The starting design was an antibody Fv of 233 residues that sat across a helix and a neighbouring strand of its target, a DUF4286 family protein from Sphingobacterium. All structures and outcomes described here were predicted, and none was measured.

Target sequence: MYLYNISILVESPVHDTFLHWLQSEWLPSIRHDVKFLKMLDTPHEGHTYCVQLVVNSENDIRIFRDDHLVALQQYIGTHYGEKVFLFDSTMEYLSGQ

Starting design: VH: QVQLVQSGAEVKKPGSSVKVSCKASGGSSSNSALSWVRQAPGQGLEWMGGILHMFGTTNYAQKFQGRVTITADESTSTAYMELSSLRSEDTAVYYCARSRRPSWLLSPFRVWGQGTMVTVSS VL: QSVLTQPPSVSGAPGQRVTISCTGGNSKIGLKGVVHWYQQLPGAAPKLLIYGIHFRPSGVPDRFSGSQSGTSASLAITGLQADDEADYYCQSYDVSLEEDFFGGGTQLTVL

Predicted starting complex, target first:
């Protein structure tokens, strides 16, 4: 069982416009149960959000990337350049917890 | 402003290994992704792999998996690329290149080293 | 060969417009990637020319422009100058394969 996390770092000048698109278009388009979180203890510049999902296999993460991360990356790259930034990570649940 | 300064040219025999260094001067490298890109004579650019300095996380092109090792030394702001089992086809200029942010995503190569010529000859 | 396909060469006269294409395979550039462009002058390291399809780094003149549509990206150079004679590469990161890819490169000749 795996946790897949996408961190989204947004510069303040573009924050409201980007967040509106994210919540009105991209997040509703996702065909998976995801958690949408705001990071409270961020570095001093911009805003950080996380999109997280729990899946049973690494193949499900690849499918999520193909279905949803590609679209997010393309939109950000096209409209925001380096003013919005992405970082992803994959974590495995350890047994005996 | 950050500059990337690479180690000097090398001549190697087939079957040996080469280790090329890439030192960042004028700033910290902890907030970047560093990639290695090679170019054989008269040929195009080829991405080999890279490292996220902050976490030591490596990512290798499938073609070089098992032959390339990328490491970093934070205390010296220096990254290394080691290529093993050298062949004549590995004769190329090897570049290091740095992104602005510590991620593979949306990360153009903003700063390039001067290149290191590696010649593999028998 | 390269996953990203570029014409091997293009040419133009001074003052003209040239266009360099970058075409992905079925699932890579038009579906999965954002294209960046690099200029490599003879004997020099590559230099970032266009990022995020159409953004120019500081110091790159506005006669260089980029676009992307479907499975294809394009670099346009207007007001062609002798100093534009170089090799040009597209590049994109594939989030599914978790690899960066360069196009095969395009040699621009100014006649």
């Amino acid at each position: 069982m795996y946790l897949y996390n996408i961190s989204i770092l947004v510069e303040s000048p573009v924050h409201d416009t980007f967040l509106h698109w994210l919540q009105s278009e991209w997040l509703p388009s996702i065909r998976h149960d995801v958690k949408f979180l705001k990071m409270l203890d961020t570095p001093h510049e911009g805003h950080t959000y996380c999109v997280q999902l729990v899946v049973n296999s690494e193949n499900d993460i690849r499918i999520f990337r193909d279905d949803h991360l590609v679209a997010l990356q393309q939109y950000i790259g096209t409209h925001y350049g380096e003013k919005v930034f992405l970082f992803d990570s994959t974590m495995e649940y350890l047994s005996g917890q | 402003q950050v500059q990337l300064v690479q180690s000097g040219a090398e001549v190697k025999k087939p079957g040996s290994s080469v280790k090329v260094s890439c030192k960042a001067s004028g700033g910290s490298s902890s907030n970047s992704a560093l990639s290695w890109v090679r170019q054989a004579p008269g040929q195009g650019l080829e991405w080999m792999g890279g490292i996220l300095h902050m976490f030591g996380t490596t990512n290798y092109a499938q073609k070089f998996q098992g032959r390339v090792t990328i490491t970093a030394d934070e205390s010296t702001s220096t990254a290394y690329m080691e290529l093993s089992s050298l062949r004549s086809e590995d004769t190329a200029v090897y570049y290091c290149a740095r992104s602005r942010r510590p991620s593979w995503l949306l990360s153009p190569f903003r700063v390039w080293g001067q290149g290191t010529m590696v010649t593999v000859s028998s | 060969q390269s996953v990203l396909t570029q014409p091997p060469s293009v040419s133009g006269a001074p003052g003209q417009r040239v266009t360099i294409s970058c075409t992905g395979g079925n699932s890579k550039i038009g579906l999965k990637g954002v294209v960046h462009w690099y200029q490599q002058l003879p004997g020099a390291a590559p230099k970032l020319l266009i990022y995020g399809i159409h953004f120019r780094p500081s110091g790159v003149p506005d006669r260089f422009s980029g676009s992307q549509s479907g499975t294809s990206a394009s670099l346009a150079i207007t007001g062609l100058q002798a100093d534009d004679e170089a090799d040009y590469y597209c590049q994109s990161y594939d989030v599914s394969l978790e690899e960066d890819f360069f196009g095969g490169g395009t040699q621009l000749t100014v006649l």

Binder residues are marked HC (heavy chain) or LC (light chain) and numbered sequentially along each chain; unmarked residues belong to the target. CDR-H3 lay along the strand from Phe85 to Asp88, with its arginines paired to Glu11 and Glu82. The light chain followed the helical surface from Arg65 to Thr78 and reached the loop beyond. Each new design was made from the best so far, the incumbent, and compared with it.

HC L106F ranked lower than the starting design. The CDR-H3 leucine had nestled among Gln73, Ile76 and Leu86, bridging helix and strand, whereas phenylalanine lay against Gly77, Gly81 and Glu82. The ring was probably too bulky for the original niche, and leucine was kept.

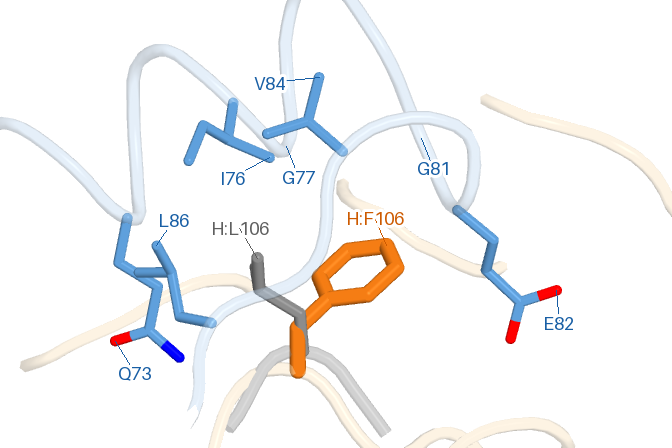
HC L106F near target Gln73, Ile76, Gly77, Glu82 and Leu86, with the old side chain in gray, the new in orange and target residues in blue. Here and below, any dashes link polar atoms that lie close in one sampled model; the text goes by what most predictions agree on, which may be fewer bonds.

LC K32R, in CDR-L1, came out about level, leaving the incumbent in place. Arginine preserved the salt bridge to Asp66 but lacked the lysine's contact with Val70, suggesting that the charge mattered more than the packing.

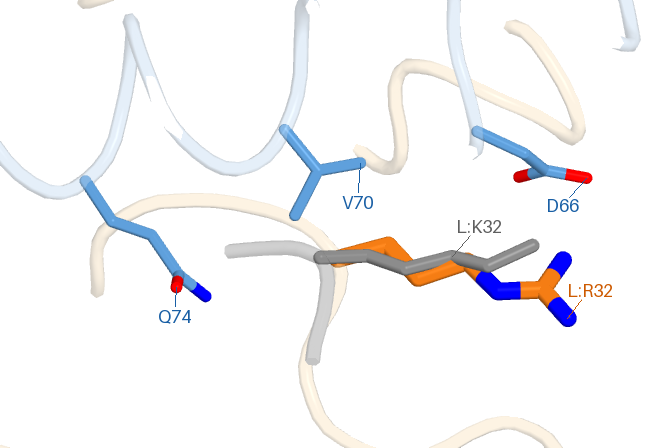
LC K32R with target Asp66, Val70 and Gln74.

LC V34T was expected to reduce affinity and was discarded. The CDR-L1 valine had rested on Gln73 and Gln74; threonine, similar in shape but polar, instead formed a hydrogen bond to the Gln73 backbone. That bond apparently did not repay the lost packing.

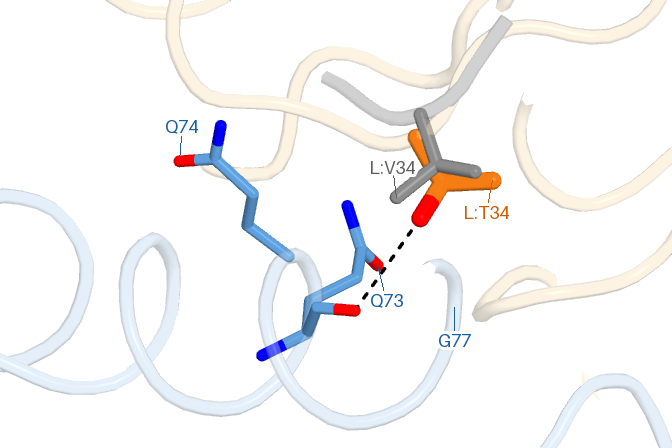
LC V34T with target Gln73, Gln74 and Gly77.

HC S103R with HC S107N, both in CDR-H3, came out far behind in the prediction. HC Ser103 had touched Phe85 and hydrogen-bonded to the Leu86 backbone, while HC Ser107 had no consistent contact. The altered antibody could not be placed reliably. Arginine may have been too large so near the strand, although the substitutions were not tested separately.

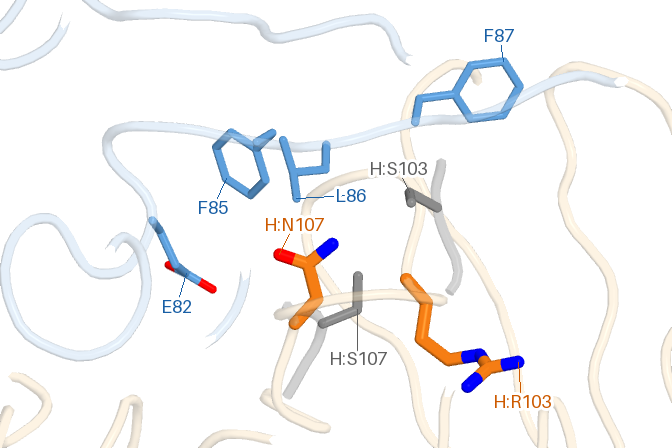
HC S103R and HC S107N with target Glu82, Phe85, Leu86 and Phe87.

Combining HC L105K and LC G30S gave a design that ranked far lower. HC Leu105 in CDR-H3 had covered Leu86, Phe87 and Asp88, whereas LC Gly30 in CDR-L1 had no regular partner. No dependable binding mode emerged afterwards. Placing a charge on a largely nonpolar patch was a plausible but unproven cause.

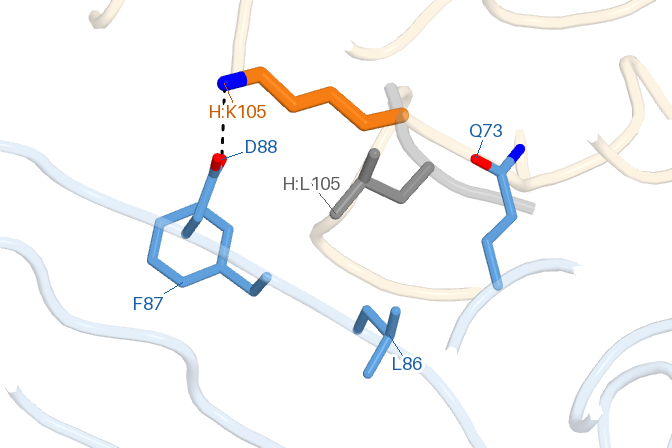
HC L105K with target Gln73, Leu86, Phe87 and Asp88.

LC K32G was inferior by the score. Removing the side chain forfeited the Asp66 salt bridge and the Val70 contact, in exchange for a backbone hydrogen bond to Gln73. Together with the tolerance of arginine, this pointed to a preference for positive charge here.

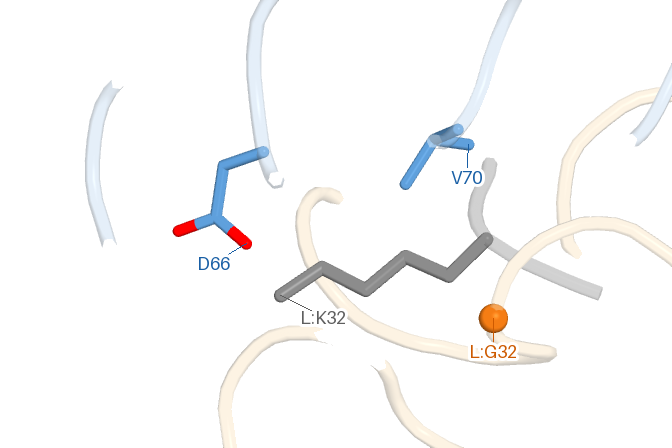
LC K32G with target Asp66 and Val70.

LC S96V was expected to enhance affinity and was carried forward. The CDR-L3 serine had hydrogen-bonded to Asp66, and valine packed against the same residue. Hydrogen bonds at a surface must compete with water, so close packing may have been worth more, even beside a charged residue.

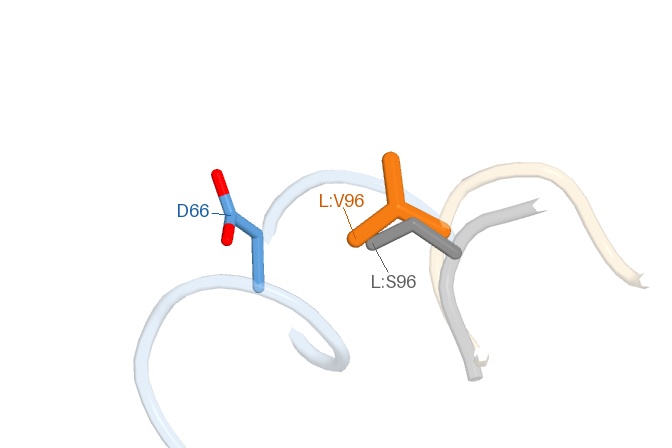
LC S96V with target Asp66.

HC L52F, in CDR-H2, fell far behind the new incumbent in the prediction. Leucine had only grazed Phe87, yet with phenylalanine the position of the antibody became uncertain. So slight a contact did not explain the loss; the ring may have disturbed the neighbouring loops.

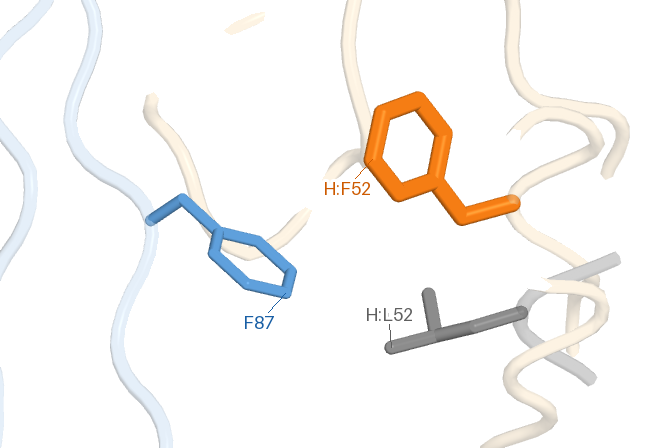
HC L52F with target Phe87.

HC P108K with LC E98Q left the ranking essentially unchanged, and neither was kept. In CDR-H3, lysine turned a marginal contact with Glu82 into packing and a salt bridge. In CDR-L3, glutamine stayed against Arg65 but replaced a salt bridge with a hydrogen bond. Elsewhere, contacts with Val70 and Gly77 appeared, while some with Phe85 and Phe87 vanished. Gains and losses may have cancelled.

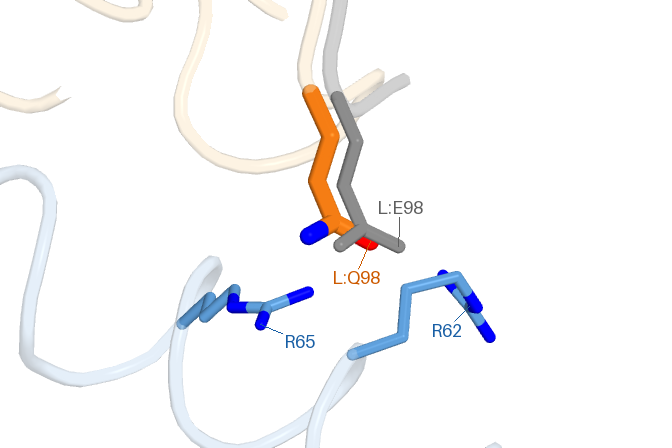
LC E98Q with target Arg62 and Arg65.

Together, HC S103I and LC F55S were expected to hurt greatly. HC Ser103 had bonded to the Leu86 backbone between Phe85 and Phe87, and LC Phe55 in CDR-L2 had lain over Tyr80 and Gly81. No trustworthy complex was obtained after the changes. Crowding at the strand, loss of the hydroxyl or loss of the aromatic ring could each have contributed.

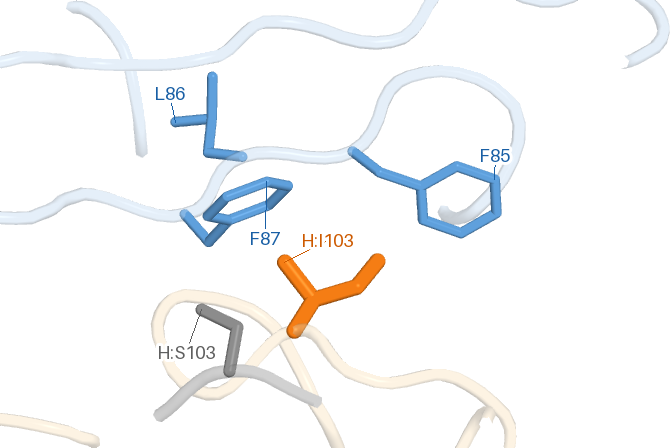
HC S103I with target Phe85, Leu86 and Phe87.

The design carrying HC L105I and LC G52R ranked higher and became the incumbent. Isoleucine held on to Leu86 and Asp88 but gave up Leu69 and Phe87. In CDR-L2, where glycine had scarcely reached Gly77, arginine stretched over Gly77, Gly81 and Glu82 and hydrogen-bonded to the backbones of Gly81 and Val84. Other contacts shifted, particularly around Gln73. The target's glycines leave backbone accessible, which probably suited a long hydrogen-bond donor, but the gain could be assigned only to the pair.

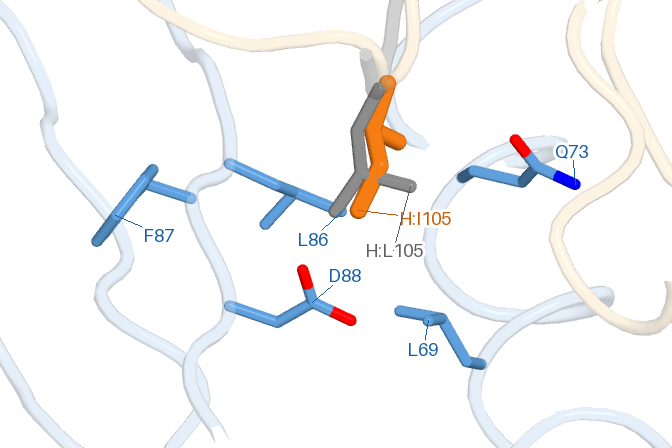
HC L105I with target Leu69, Leu86, Phe87 and Asp88.

HC S29F in CDR-H1 with HC T57E in CDR-H2 made no appreciable difference to the prediction, and the incumbent stood. Neither position engaged the target consistently, before or after substitution.

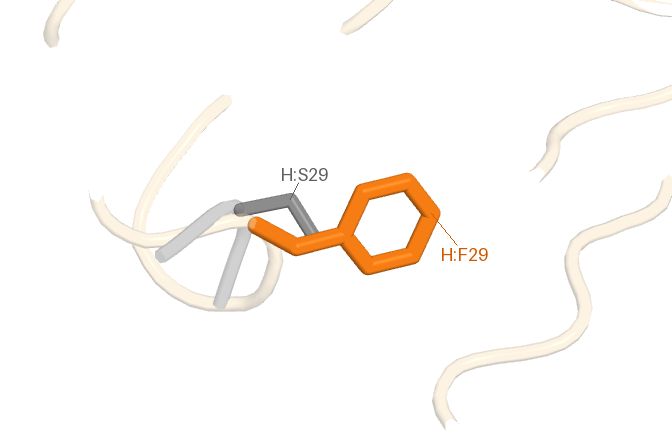
HC S29F, with no target residue near enough to be drawn.

HC S103R paired with LC V34H was far inferior by the score. The serine had contacted Phe87 and the Leu86 backbone, and the valine had brushed Gln73, Gln74 and Gly77; the new arrangement was too uncertain to interpret. Every larger residue tried at HC 103 had now accompanied a severe loss, suggesting a tight space, though always alongside another substitution.

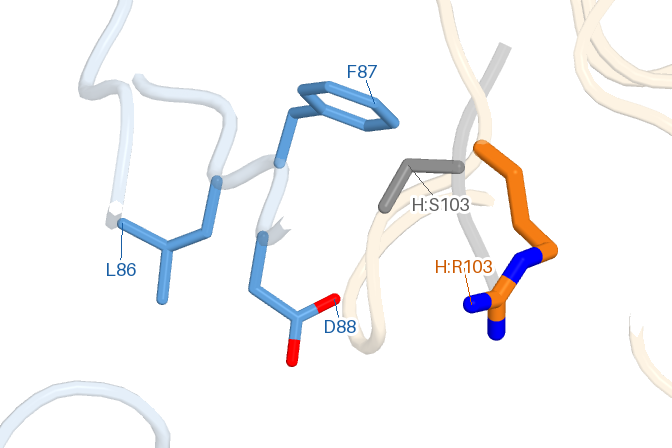
HC S103R with target Leu86, Phe87 and Asp88.

LC I53L with LC E98D came out behind in the prediction. The CDR-L2 leucine met Thr78 just as isoleucine had. Aspartate retained the salt bridge to Arg65 but no longer packed against it, so its shorter reach was a possible cause, though an effect of the leucine could not be excluded.

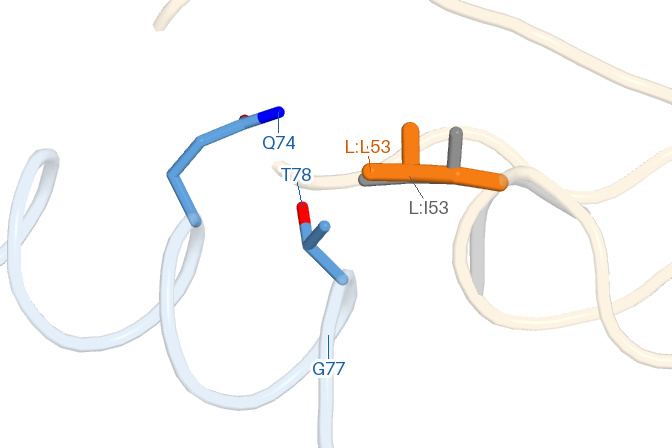
LC I53L with target Gln74, Gly77 and Thr78.

LC G30E with LC L97V was expected to help, and both were retained. The direct contacts did not explain this: glutamate brought a like charge close to Asp66, and LC 97 in CDR-L3 had no stable contact as either residue. Nearby, LC Val34 gained packing and a backbone hydrogen bond with Gln73, and LC Val96 gained a backbone hydrogen bond with Arg65, while LC Lys32 and LC Val95 released Gln73. The benefit may have come indirectly, through resettling of the loops.

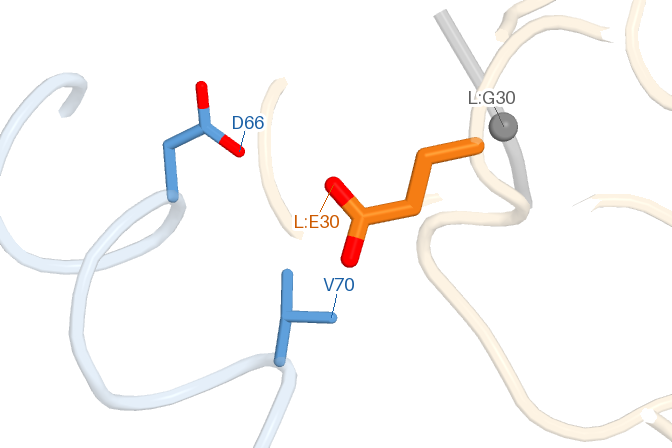
LC G30E with target Asp66 and Val70.

HC F55L with LC R52L ranked about even with the incumbent and was not adopted. The CDR-H2 leucine lost the contact that phenylalanine had made with Phe87. LC Leu52 covered Gly77, Gly81 and Glu82 without the arginine's hydrogen bonds, while HC Pro102 regained Phe85 and contacts with Gln73 rearranged. Filling the space at LC 52 may therefore have mattered more than hydrogen bonding.

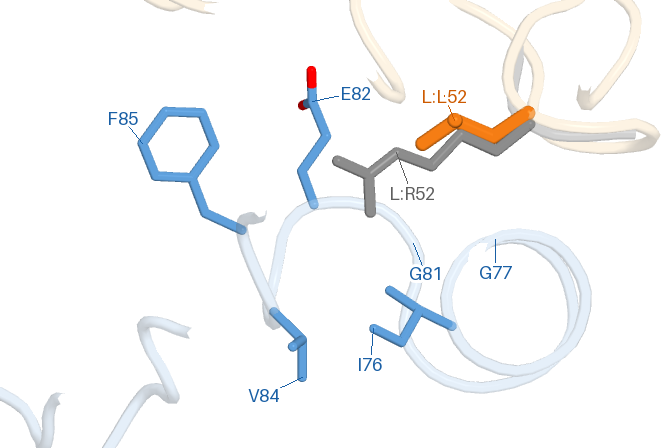
LC R52L with target Gly77, Gly81, Glu82 and Val84.

HC P102Q in CDR-H3 with LC G33P in CDR-L1 was expected to reduce affinity sharply. Both positions made only glancing contacts, the first going from Phe85 and Phe87 to Phe87 alone, the second from Gln73 to Gln74. However, LC Lys32 lost Asp66 and Val70, and LC Val34 lost its hydrogen bond to Gln73. A rigid proline between them plausibly distorted the loop, although the glutamine may also have contributed.

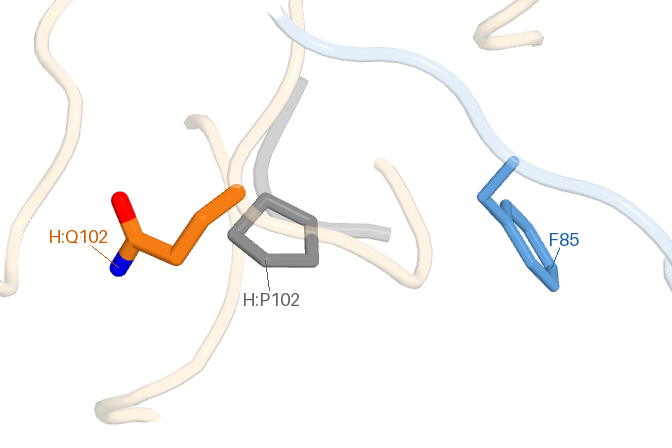
HC P102Q with target Phe85.

HC R100K with HC R110H, both in CDR-H3, was roughly equivalent by the score and was set aside. Each arginine had formed a salt bridge with Glu82; lysine kept that interaction and histidine offered a hydrogen bond, while HC Leu52 settled against Phe87. Glu82 appeared to accept varied polar partners.

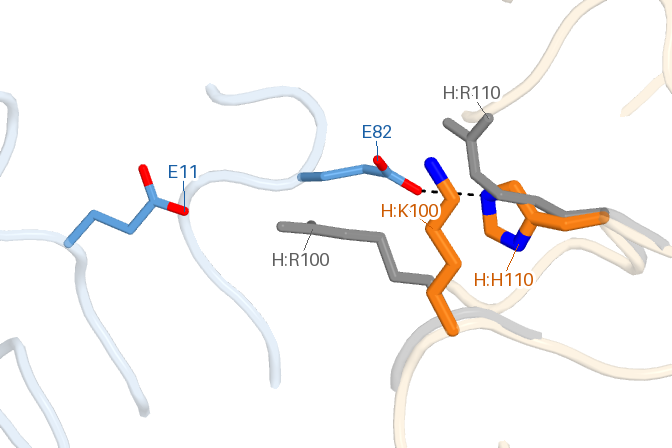
HC R100K and HC R110H with target Glu11 and Glu82.

The best design overall carried HC L105I together with LC G30E, G52R, S96V and L97V. It ranked far higher than the starting design, and its interface was predicted with confidence.

Final design: VH: QVQLVQSGAEVKKPGSSVKVSCKASGGSSSNSALSWVRQAPGQGLEWMGGILHMFGTTNYAQKFQGRVTITADESTSTAYMELSSLRSEDTAVYYCARSRRPSWILSPFRVWGQGTMVTVSS VL: QSVLTQPPSVSGAPGQRVTISCTGGNSKIELKGVVHWYQQLPGAAPKLLIYRIHFRPSGVPDRFSGSQSGTSASLAITGLQADDEADYYCQSYDVVVEEDFFGGGTQLTVL

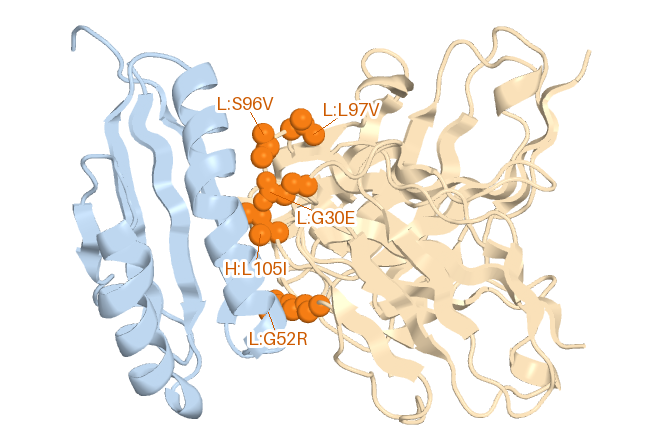
The final complex, with the target in pale blue, the binder in pale orange and side chains that differ from the start as orange spheres.

Taken together, the predictions favored a binder that gripped both strand and helix. At the strand, they favored a small hydrogen-bonding serine at HC 103 and aliphatic residues at HC 105 and HC 106 around Leu86. Glu11 was met by HC Arg101, and Glu82 by basic or hydrogen-bonding side chains at HC 100 and HC 110. Along the helix, the preferred designs had a positive charge at LC 32 facing Asp66, valines at LC 34 and LC 96, and a side chain at LC 98 long enough to lie against Arg65. Arginine, or apparently leucine, at LC 52 suited the open patch at Gly77 and Gly81. The predictions argued against phenylalanine at HC 52 or HC 106, glycine at LC 32 and threonine at LC 34. On the weaker evidence of paired substitutions, they also argued against bulk at HC 103, lysine at HC 105 and proline at LC 33.